User: The target is a sensor histidine kinase from Bradyrhizobium, possibly just one domain of it.

Target sequence: MLRSRVDWKCWPTVAHASLSFIRIDGVILEVLGMFRDELEKSSISVRAYIDEGLPELRGDRLQLQQVVFNLLRNGIDAMKDVHGRPRRLEISCRADDVEMLTTFRHCGGGSGTNTNDMNRLFDPLFTARDSGMSLGVLISRRIIEAHRGRISAERNEDCDLTIRLALPL

Starting nanobody, numbered sequentially: EVQLVESGGGLVQAGGSLRLFCAASGFTPPTIRAAWLRQAPGKRREWVALIREDGSTQYADSVKDRFTISRDNAKNTVSLQMNSLKPEDTAIYFCARVDDDYQKLWGQGTQVTVSS

Co-folded model of the target and the binder:
């Protein structure tokens, strides 16, 4: 009997046994704490614009934590080789209508592409071989889509990229 | 195209009550999630209340215990009961919902004005 097929009934976009109410701001801060020493050693400044009193999300906390971890890991790694300019990680999180909107913006090295085809970073046929983007970003897309959410990427004119998550409340 | 229509707004004195309604202009599948949001002059739009498929609700701290979101599945409508209104509640109130085909619908808003 396949375990993944048993647990979809309460959350039709997530095949997992443990759906709960999640404070996404707590998940973000917890993962930032995991990277504290590395952020300090790499001289990365962090700016957070997280709205107060955000509603809880319905989902799998461990999967969403893995998404935040993967996105921060990739942003930090992309900034490793940046010299001569500030290294910044900017995070925003707000509730809008029936969605939680979270953005991760970082200034770092490029993704290996100099086109504006950044949304292809999440295409499994394109991303892992052509862009050098980590498998963690691809897994993150699958988790977000399983939560009935959306994920997209946009190139910053003076930085590396902005990743936007939209998750249903 | 089907749109959400908010109604029930108006002018009320502080301490008063209003009930807002949100209905579709035509047929839509049943609502599975809904929210009320508001935008005061010069301020960002903020969430106010939400109701989920399992019936659980959540409220912004500023309206907790004064506002109640509810859903009428037979009429496929969503409402917001607003009690003990304050001048700070003055805003345009918007309804948003998701149906069981996971299509998101929006309203254009209804004005609520609370005089002191």
């Amino acid at each position: 009997m396949l375990r993944s097929r048993v647990d979809w009934k309460c959350w039709p976009t997530v095949a997992h046994a443990s759906l709960s109410f999640i404070r996404i701001d707590g998940v973000i801060l917890e993962v930032l704490g995991m990277f504290r020493d590395e952020l300090e050693k790499s001289s990365i400044s962090v700016r957070a614009y997280i709205d107060e009193g955000l509603p809880e999300l319905r989902g799998d906390r461990l999967q969403l934590q893995q998404v935040v971890f993967n996105l921060l890991r990739n942003g930090i790694d992309a900034m490793k080789d940046v010299h001569g300019r500030p290294r910044r990680l900017e995070i925003s999180c707000r509730a809008d209508d029936v969605e939680m909107l979270t953005t991760f913006r970082h200034c770092g090295g490029g993704s290996g592409t100099n086109t504006n085809d950044m949304n292809r970073l999440f295409d499994p046929l394109f991303t892992a071989r052509d862009s050098g983007m980590s498998l963690g970003v691809l897994i993150s897309r699958r988790i977000i889509e399983a939560h009935r959410g959306r994920i997209s990427a946009e190139r910053n004119e003076d930085c590396d990229l902005t990743i936007r998550l939209a998750l249903p409340l | 195209e089907v749109q959400l229509v908010e109604s029930g707004g108006g002018l009320v004195q502080a301490g008063g009550s209003l009930r807002l309604f949100c209905a579709a202009s035509g047929f839509t599948p049943p609502t599975i999630r809904a929210a009320w949001l508001r935008q005061a002059p010069g301020k960002r739009r903020e969430w106010v209340a939400l109701i989920r498929e399992d019936g659980s609700t959540q409220y912004a701290d500023s309206v907790k215990d004064r506002f109640t979101i509810s859903r009428d599945n037979a009429k496929n409508t969503v409402s917001l009961q607003m009690n003990s209104l304050k001048p700070e509640d003055t805003a345009i109130y918007f309804c948003a919902r998701v149906d069981d085909d996971y299509q998101k619908l929006w309203g254009q808003g209804t004005q609520v004005t609370v005089s002191s």

Model: All structures and binding changes described here come from computation, and none is a measurement.

User: What happens with methionine in place of Ala96 in the binder's CDR3?

Model: Ala96 rests against the target's Asp97. With methionine, the nanobody is predicted to bind more weakly, and no reliable bound arrangement emerges. The longer side chain may lack room beside that target loop. The starting design remains the template, the best design so far, on which the next replacement is made.

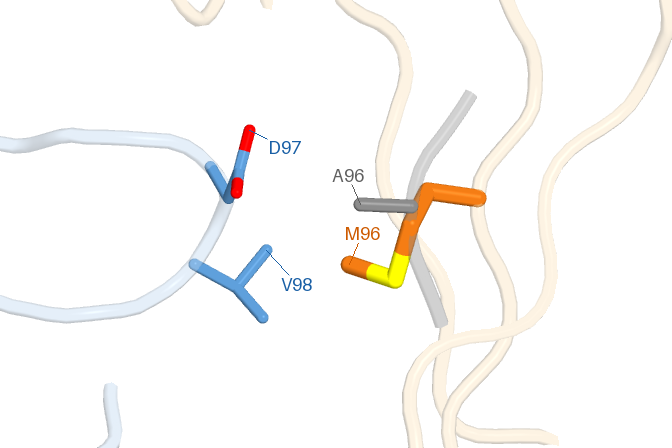
Methionine in place of binder Ala96 near target Asp97 and Val98, with the old side chain gray, the new one orange and target residues blue. Dashes in these pictures mark polar contacts in a single prediction; the discussion ignores those that don't recur across predictions.

User: And lysine in place of Arg33, in CDR1?

Model: Arg33 only grazes the target's Pro168. Lysine is predicted to impair binding, leaving the complex without a trustworthy pose. The positive charge is preserved, and so faint a contact does not explain the loss. Arginine stays in the template.

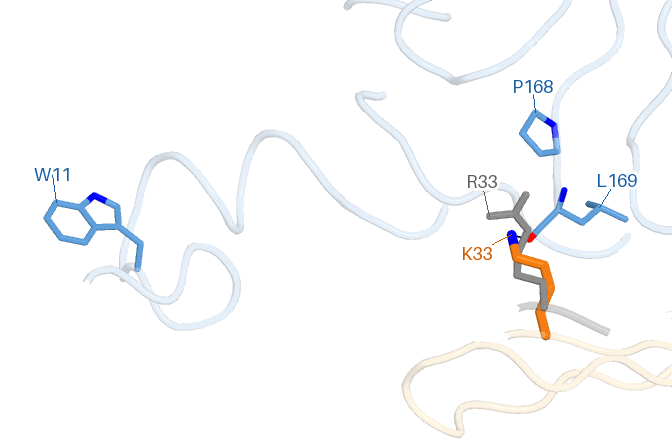
Lysine in place of binder Arg33, with target Trp11, Pro168 and Leu169.

User: What does asparagine in place of Tyr102 do?

Model: This CDR3 tyrosine lies against the target's Arg148. Predicted binding is about the same after the replacement. Asparagine makes no lasting contact with the target, which suggests that the ring contributes little overall. The template is unchanged.

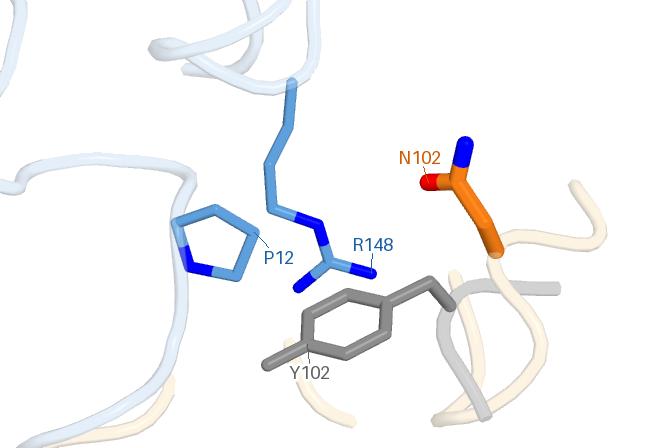
Asparagine in place of binder Tyr102, with target Pro12 and Arg148.

User: The next step puts leucine in place of the binder's Val98. How does it fare?

Model: This CDR3 valine touches a target residue with the same name and number, Val98. The leucine variant is predicted to bind more tightly and becomes the template. Leucine keeps that contact and also reaches the target's Glu99 and Pro168. Elsewhere, binder Arg45 gains a hydrogen bond to the backbone of target Asp96, while binder Ala96 loses touch with target Asp97. The extra carbon probably lets the side chain cover more of the nonpolar patch formed by the target's valine and proline.

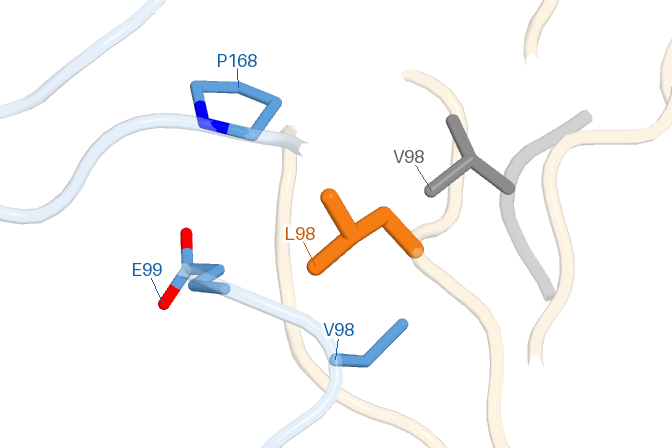
Leucine in place of binder Val98, with target Val98, Glu99 and Pro168.

User: What about leucine in place of Ile32?

Model: Ile32, in CDR1, has no consistent contact with the target in this template. The replacement is predicted to impair binding severely, and no dependable pose is found. The contacts offer no explanation, though isoleucine's branching near the backbone may help shape the loop. The template keeps Ile32.

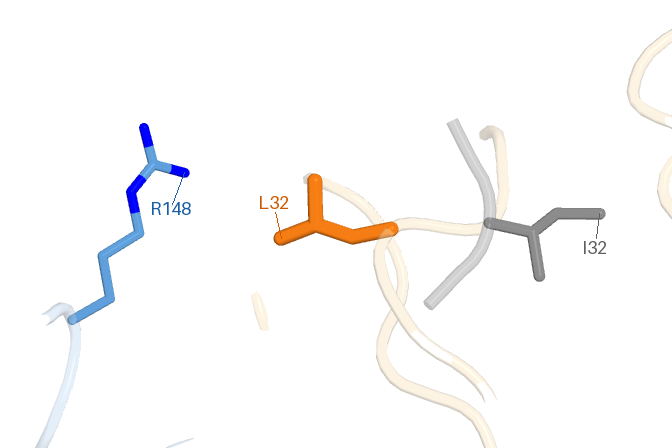
Leucine in place of binder Ile32, overlaid on the template's pose, with target Arg148.

User: How does asparagine in place of Leu98 compare?

Model: The binder's Leu98 sits against the target's Val98, Glu99 and Pro168. With asparagine, the design is predicted to bind more weakly, so leucine stays. Of the three contacts, only target Val98 remains. Binder Leu37 and Arg45 also lose their contacts with target Asp96, and binder Arg52 loses its hydrogen bond to the backbone of target Leu169. Asparagine resembles leucine in shape, but its polar amide is likely a poor partner for a nonpolar patch.

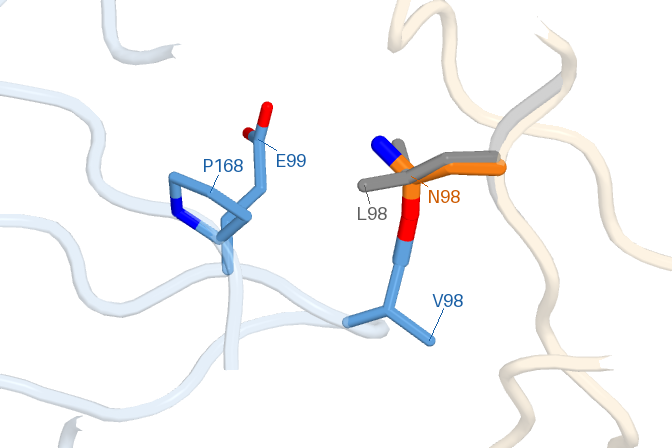
Asparagine in place of binder Leu98, with target Val98, Glu99 and Pro168.

User: What comes of valine in place of Arg33?

Model: Arg33 still just brushes the target's Pro168. Valine is predicted to improve binding, and it joins Leu98 in the template. It settles against the target's Val98. Binder Arg45 trades its hydrogen bond to target Asp96 for a salt bridge with target Asp97, while binder Leu37 parts from target Asp96 and binder Arg52 from target Phe21. A compact nonpolar residue seems to suit this patch better than a long charged one, whether arginine or lysine.

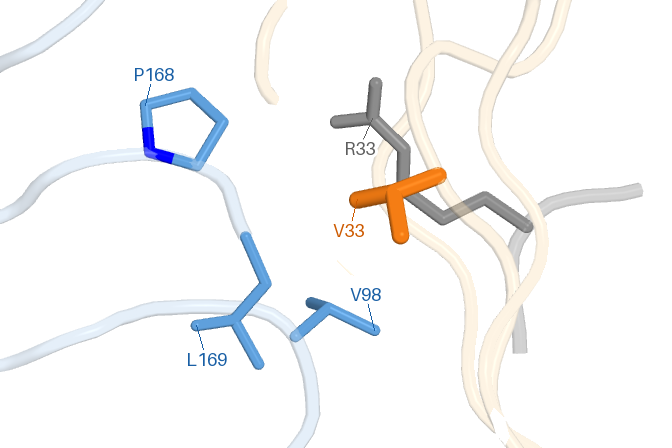
Valine in place of binder Arg33, with target Val98, Pro168 and Leu169.

User: And threonine in place of Asp100?

Model: Asp100, in CDR3, makes only glancing contact with the target's Ser4 and Arg5. This step leaves predicted binding essentially unchanged and is not carried forward. Threonine finds no regular partner, and the salt bridge from binder Arg44 to target Asp51 disappears. Neither loss appears to matter much here.

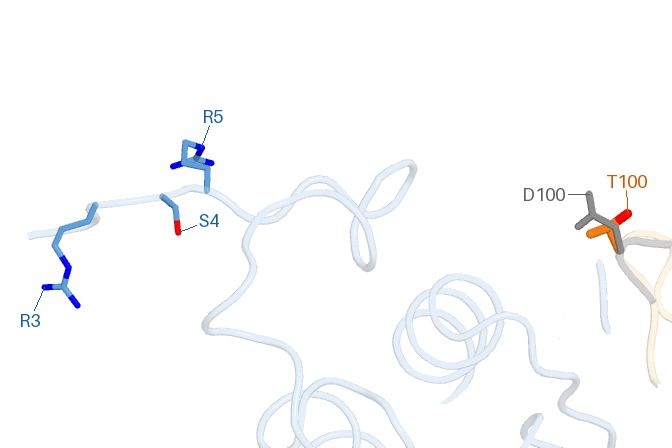
Threonine in place of binder Asp100, with target Arg3, Ser4 and Arg5.

User: What is the result with aspartate in place of Leu98?

Model: In the current template, Leu98 nestles against the target's Val98 and Pro168. The aspartate variant is predicted to bind far more weakly, with no credible pose, and is set aside. Burying a charge against nonpolar residues is costly, and the target's nearby Asp97 and Glu99 may repel it too.

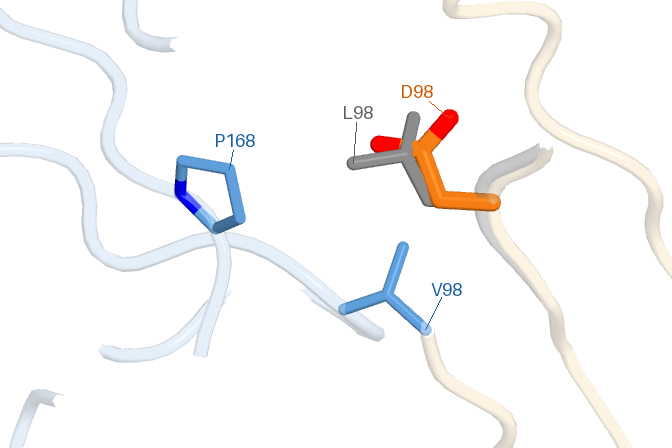
Aspartate in place of binder Leu98, overlaid on the template's pose, with target Val98 and Pro168.

User: How about valine in place of Pro29?

Model: Pro29, in CDR1, has no persistent contact with the target. Binding is predicted to stay much as it is, and the template retains proline. Valine makes no lasting contact either, although binder Lys104 now leans on target Glu99. The position probably lies outside the working interface.

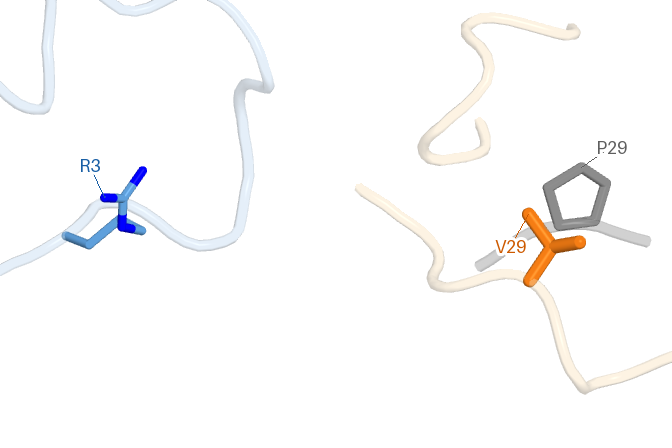
Valine in place of binder Pro29, with target Arg3.

User: What does glutamate in place of Gln58 do?

Model: Gln58, in CDR2, lies along the target's Pro55 and Glu56 and forms a hydrogen bond with the backbone of Glu56. The replacement is predicted to impair binding greatly, and the model gives no convincing pose. Glutamate has nearly the same shape, but it lacks the amide's hydrogen bond donor and brings a negative charge next to target Glu56. Either could account for the result. Glutamine stays.

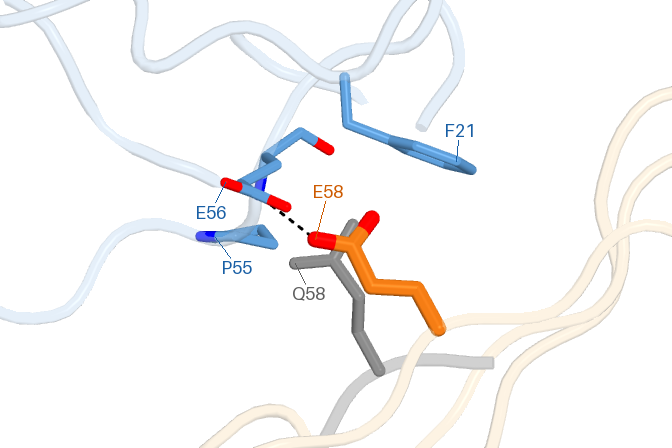
Glutamate in place of binder Gln58, with target Phe21, Pro55 and Glu56.

User: And glycine in place of Tyr102?

Model: In this template, Tyr102 rests on the target's Glu99 and Arg150 and forms a hydrogen bond with Glu99. The glycine variant is predicted to bind more tightly and becomes the template. Glycine has no steady target contact of its own. However, binder Arg52 regains target Phe21, and binder Lys104 comes against target Glu99, though also near the like charge of target Arg150. Simply shedding the ring may not be the explanation, since asparagine makes no difference on the starting design. Glycine's flexibility perhaps helps CDR3 settle.

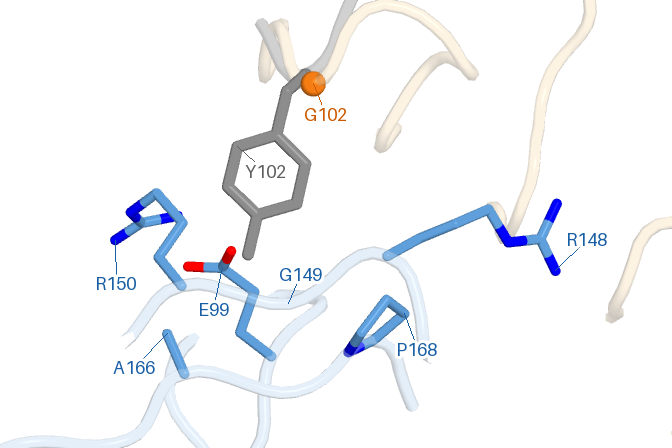
Glycine in place of binder Tyr102, with target Glu99, Arg148, Gly149, Arg150, Ala166 and Pro168.

User: What happens with valine in place of Arg52?

Model: Arg52, in CDR2, touches the target's Phe21, Arg58 and Leu169 and forms hydrogen bonds with the backbone of target Glu56 and Leu169. With valine, the nanobody is predicted to bind much more weakly, and its placement becomes uncertain. A short nonpolar side chain cannot supply those hydrogen bonds and probably cannot span the site. The template keeps arginine.

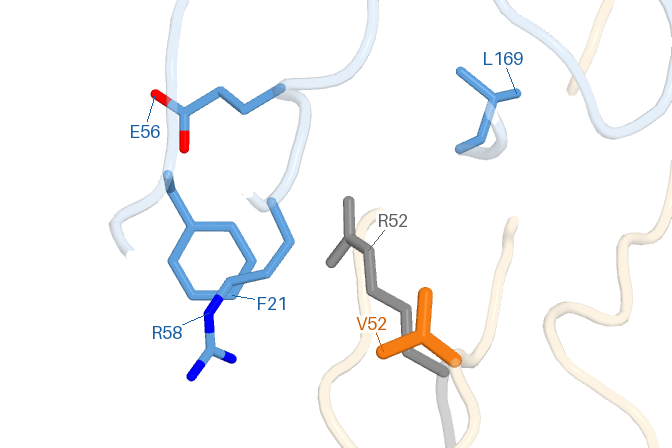
Valine in place of binder Arg52, with target Phe21, Glu56, Arg58 and Leu169.

User: How does glutamine in place of Leu98 fare?

Model: Leu98 still contacts the target's Val98 and Pro168. Glutamine is predicted to impair binding and is not adopted. It reaches the proline but loses the valine. Taken with asparagine and aspartate, this suggests that the site favors a nonpolar side chain, and that length alone is not enough.

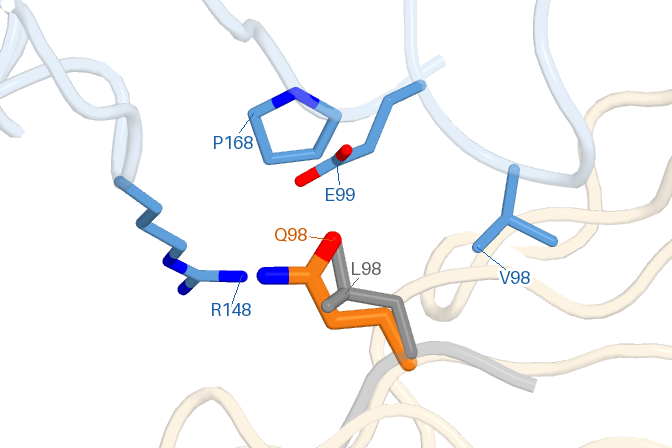
Glutamine in place of binder Leu98, with target Val98, Glu99, Arg148 and Pro168.

User: What about leucine in place of Asp54?

Model: Asp54, in CDR2, forms a salt bridge with the target's Arg58. The leucine variant is predicted to bind far more weakly, and no reliable pose results. Losing the charge pair is the likely cause, although aspartate may also support the loop's turn. The template stays as it is.

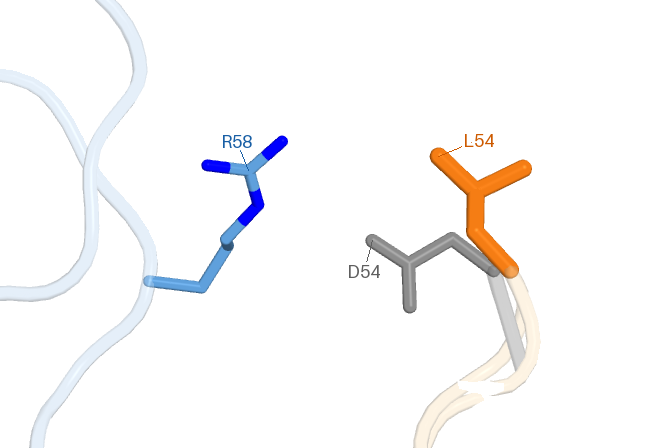
Leucine in place of binder Asp54, overlaid on the template's pose, with target Arg58.

User: Which design comes out best overall?

Model: It is the one with valine in place of Arg33, leucine in place of Val98 and glycine in place of Tyr102. It is predicted to bind much more tightly than the starting design, with moderate confidence in the modelled interface.

Final sequence: EVQLVESGGGLVQAGGSLRLFCAASGFTPPTIVAAWLRQAPGKRREWVALIREDGSTQYADSVKDRFTISRDNAKNTVSLQMNSLKPEDTAIYFCARLDDDGQKLWGQGTQVTVSS

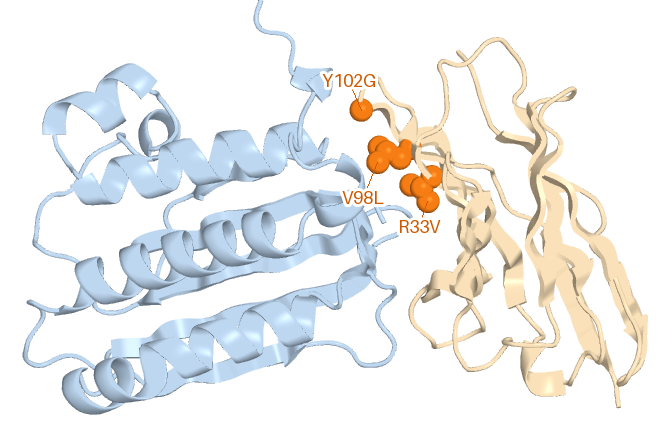
The whole final complex, with the target pale blue, the binder pale orange and the side chains that differ from the start shown as orange spheres.

User: What does this target want from a binder?

Model: The predictions favor nonpolar side chains over the target's Val98 and Pro168, with leucine at binder position 98 and valine at 33. In CDR2, they favor arginine at 52 and glutamine at 58, which form hydrogen bonds with the target's backbone, and aspartate at 54 opposite target Arg58. They also favor glycine at 102, alanine over methionine at 96 and isoleucine over leucine at 32. Binder positions 29 and 100 tolerate the replacements tried.

The modelled interface also draws on binder residues that no step tests. Trp47 and Leu50 lie on target Pro55, and Leu37 and Trp106 on target Asp97. Binder Arg44, Arg45, Glu53 and Lys104 pair with target Asp51, Asp97, Arg148 and Glu99, respectively.

The predictions argue against polar or charged residues at binder position 98, long basic ones at 33, a negative charge at 58, and nonpolar residues that remove the polar contacts at 52 and 54.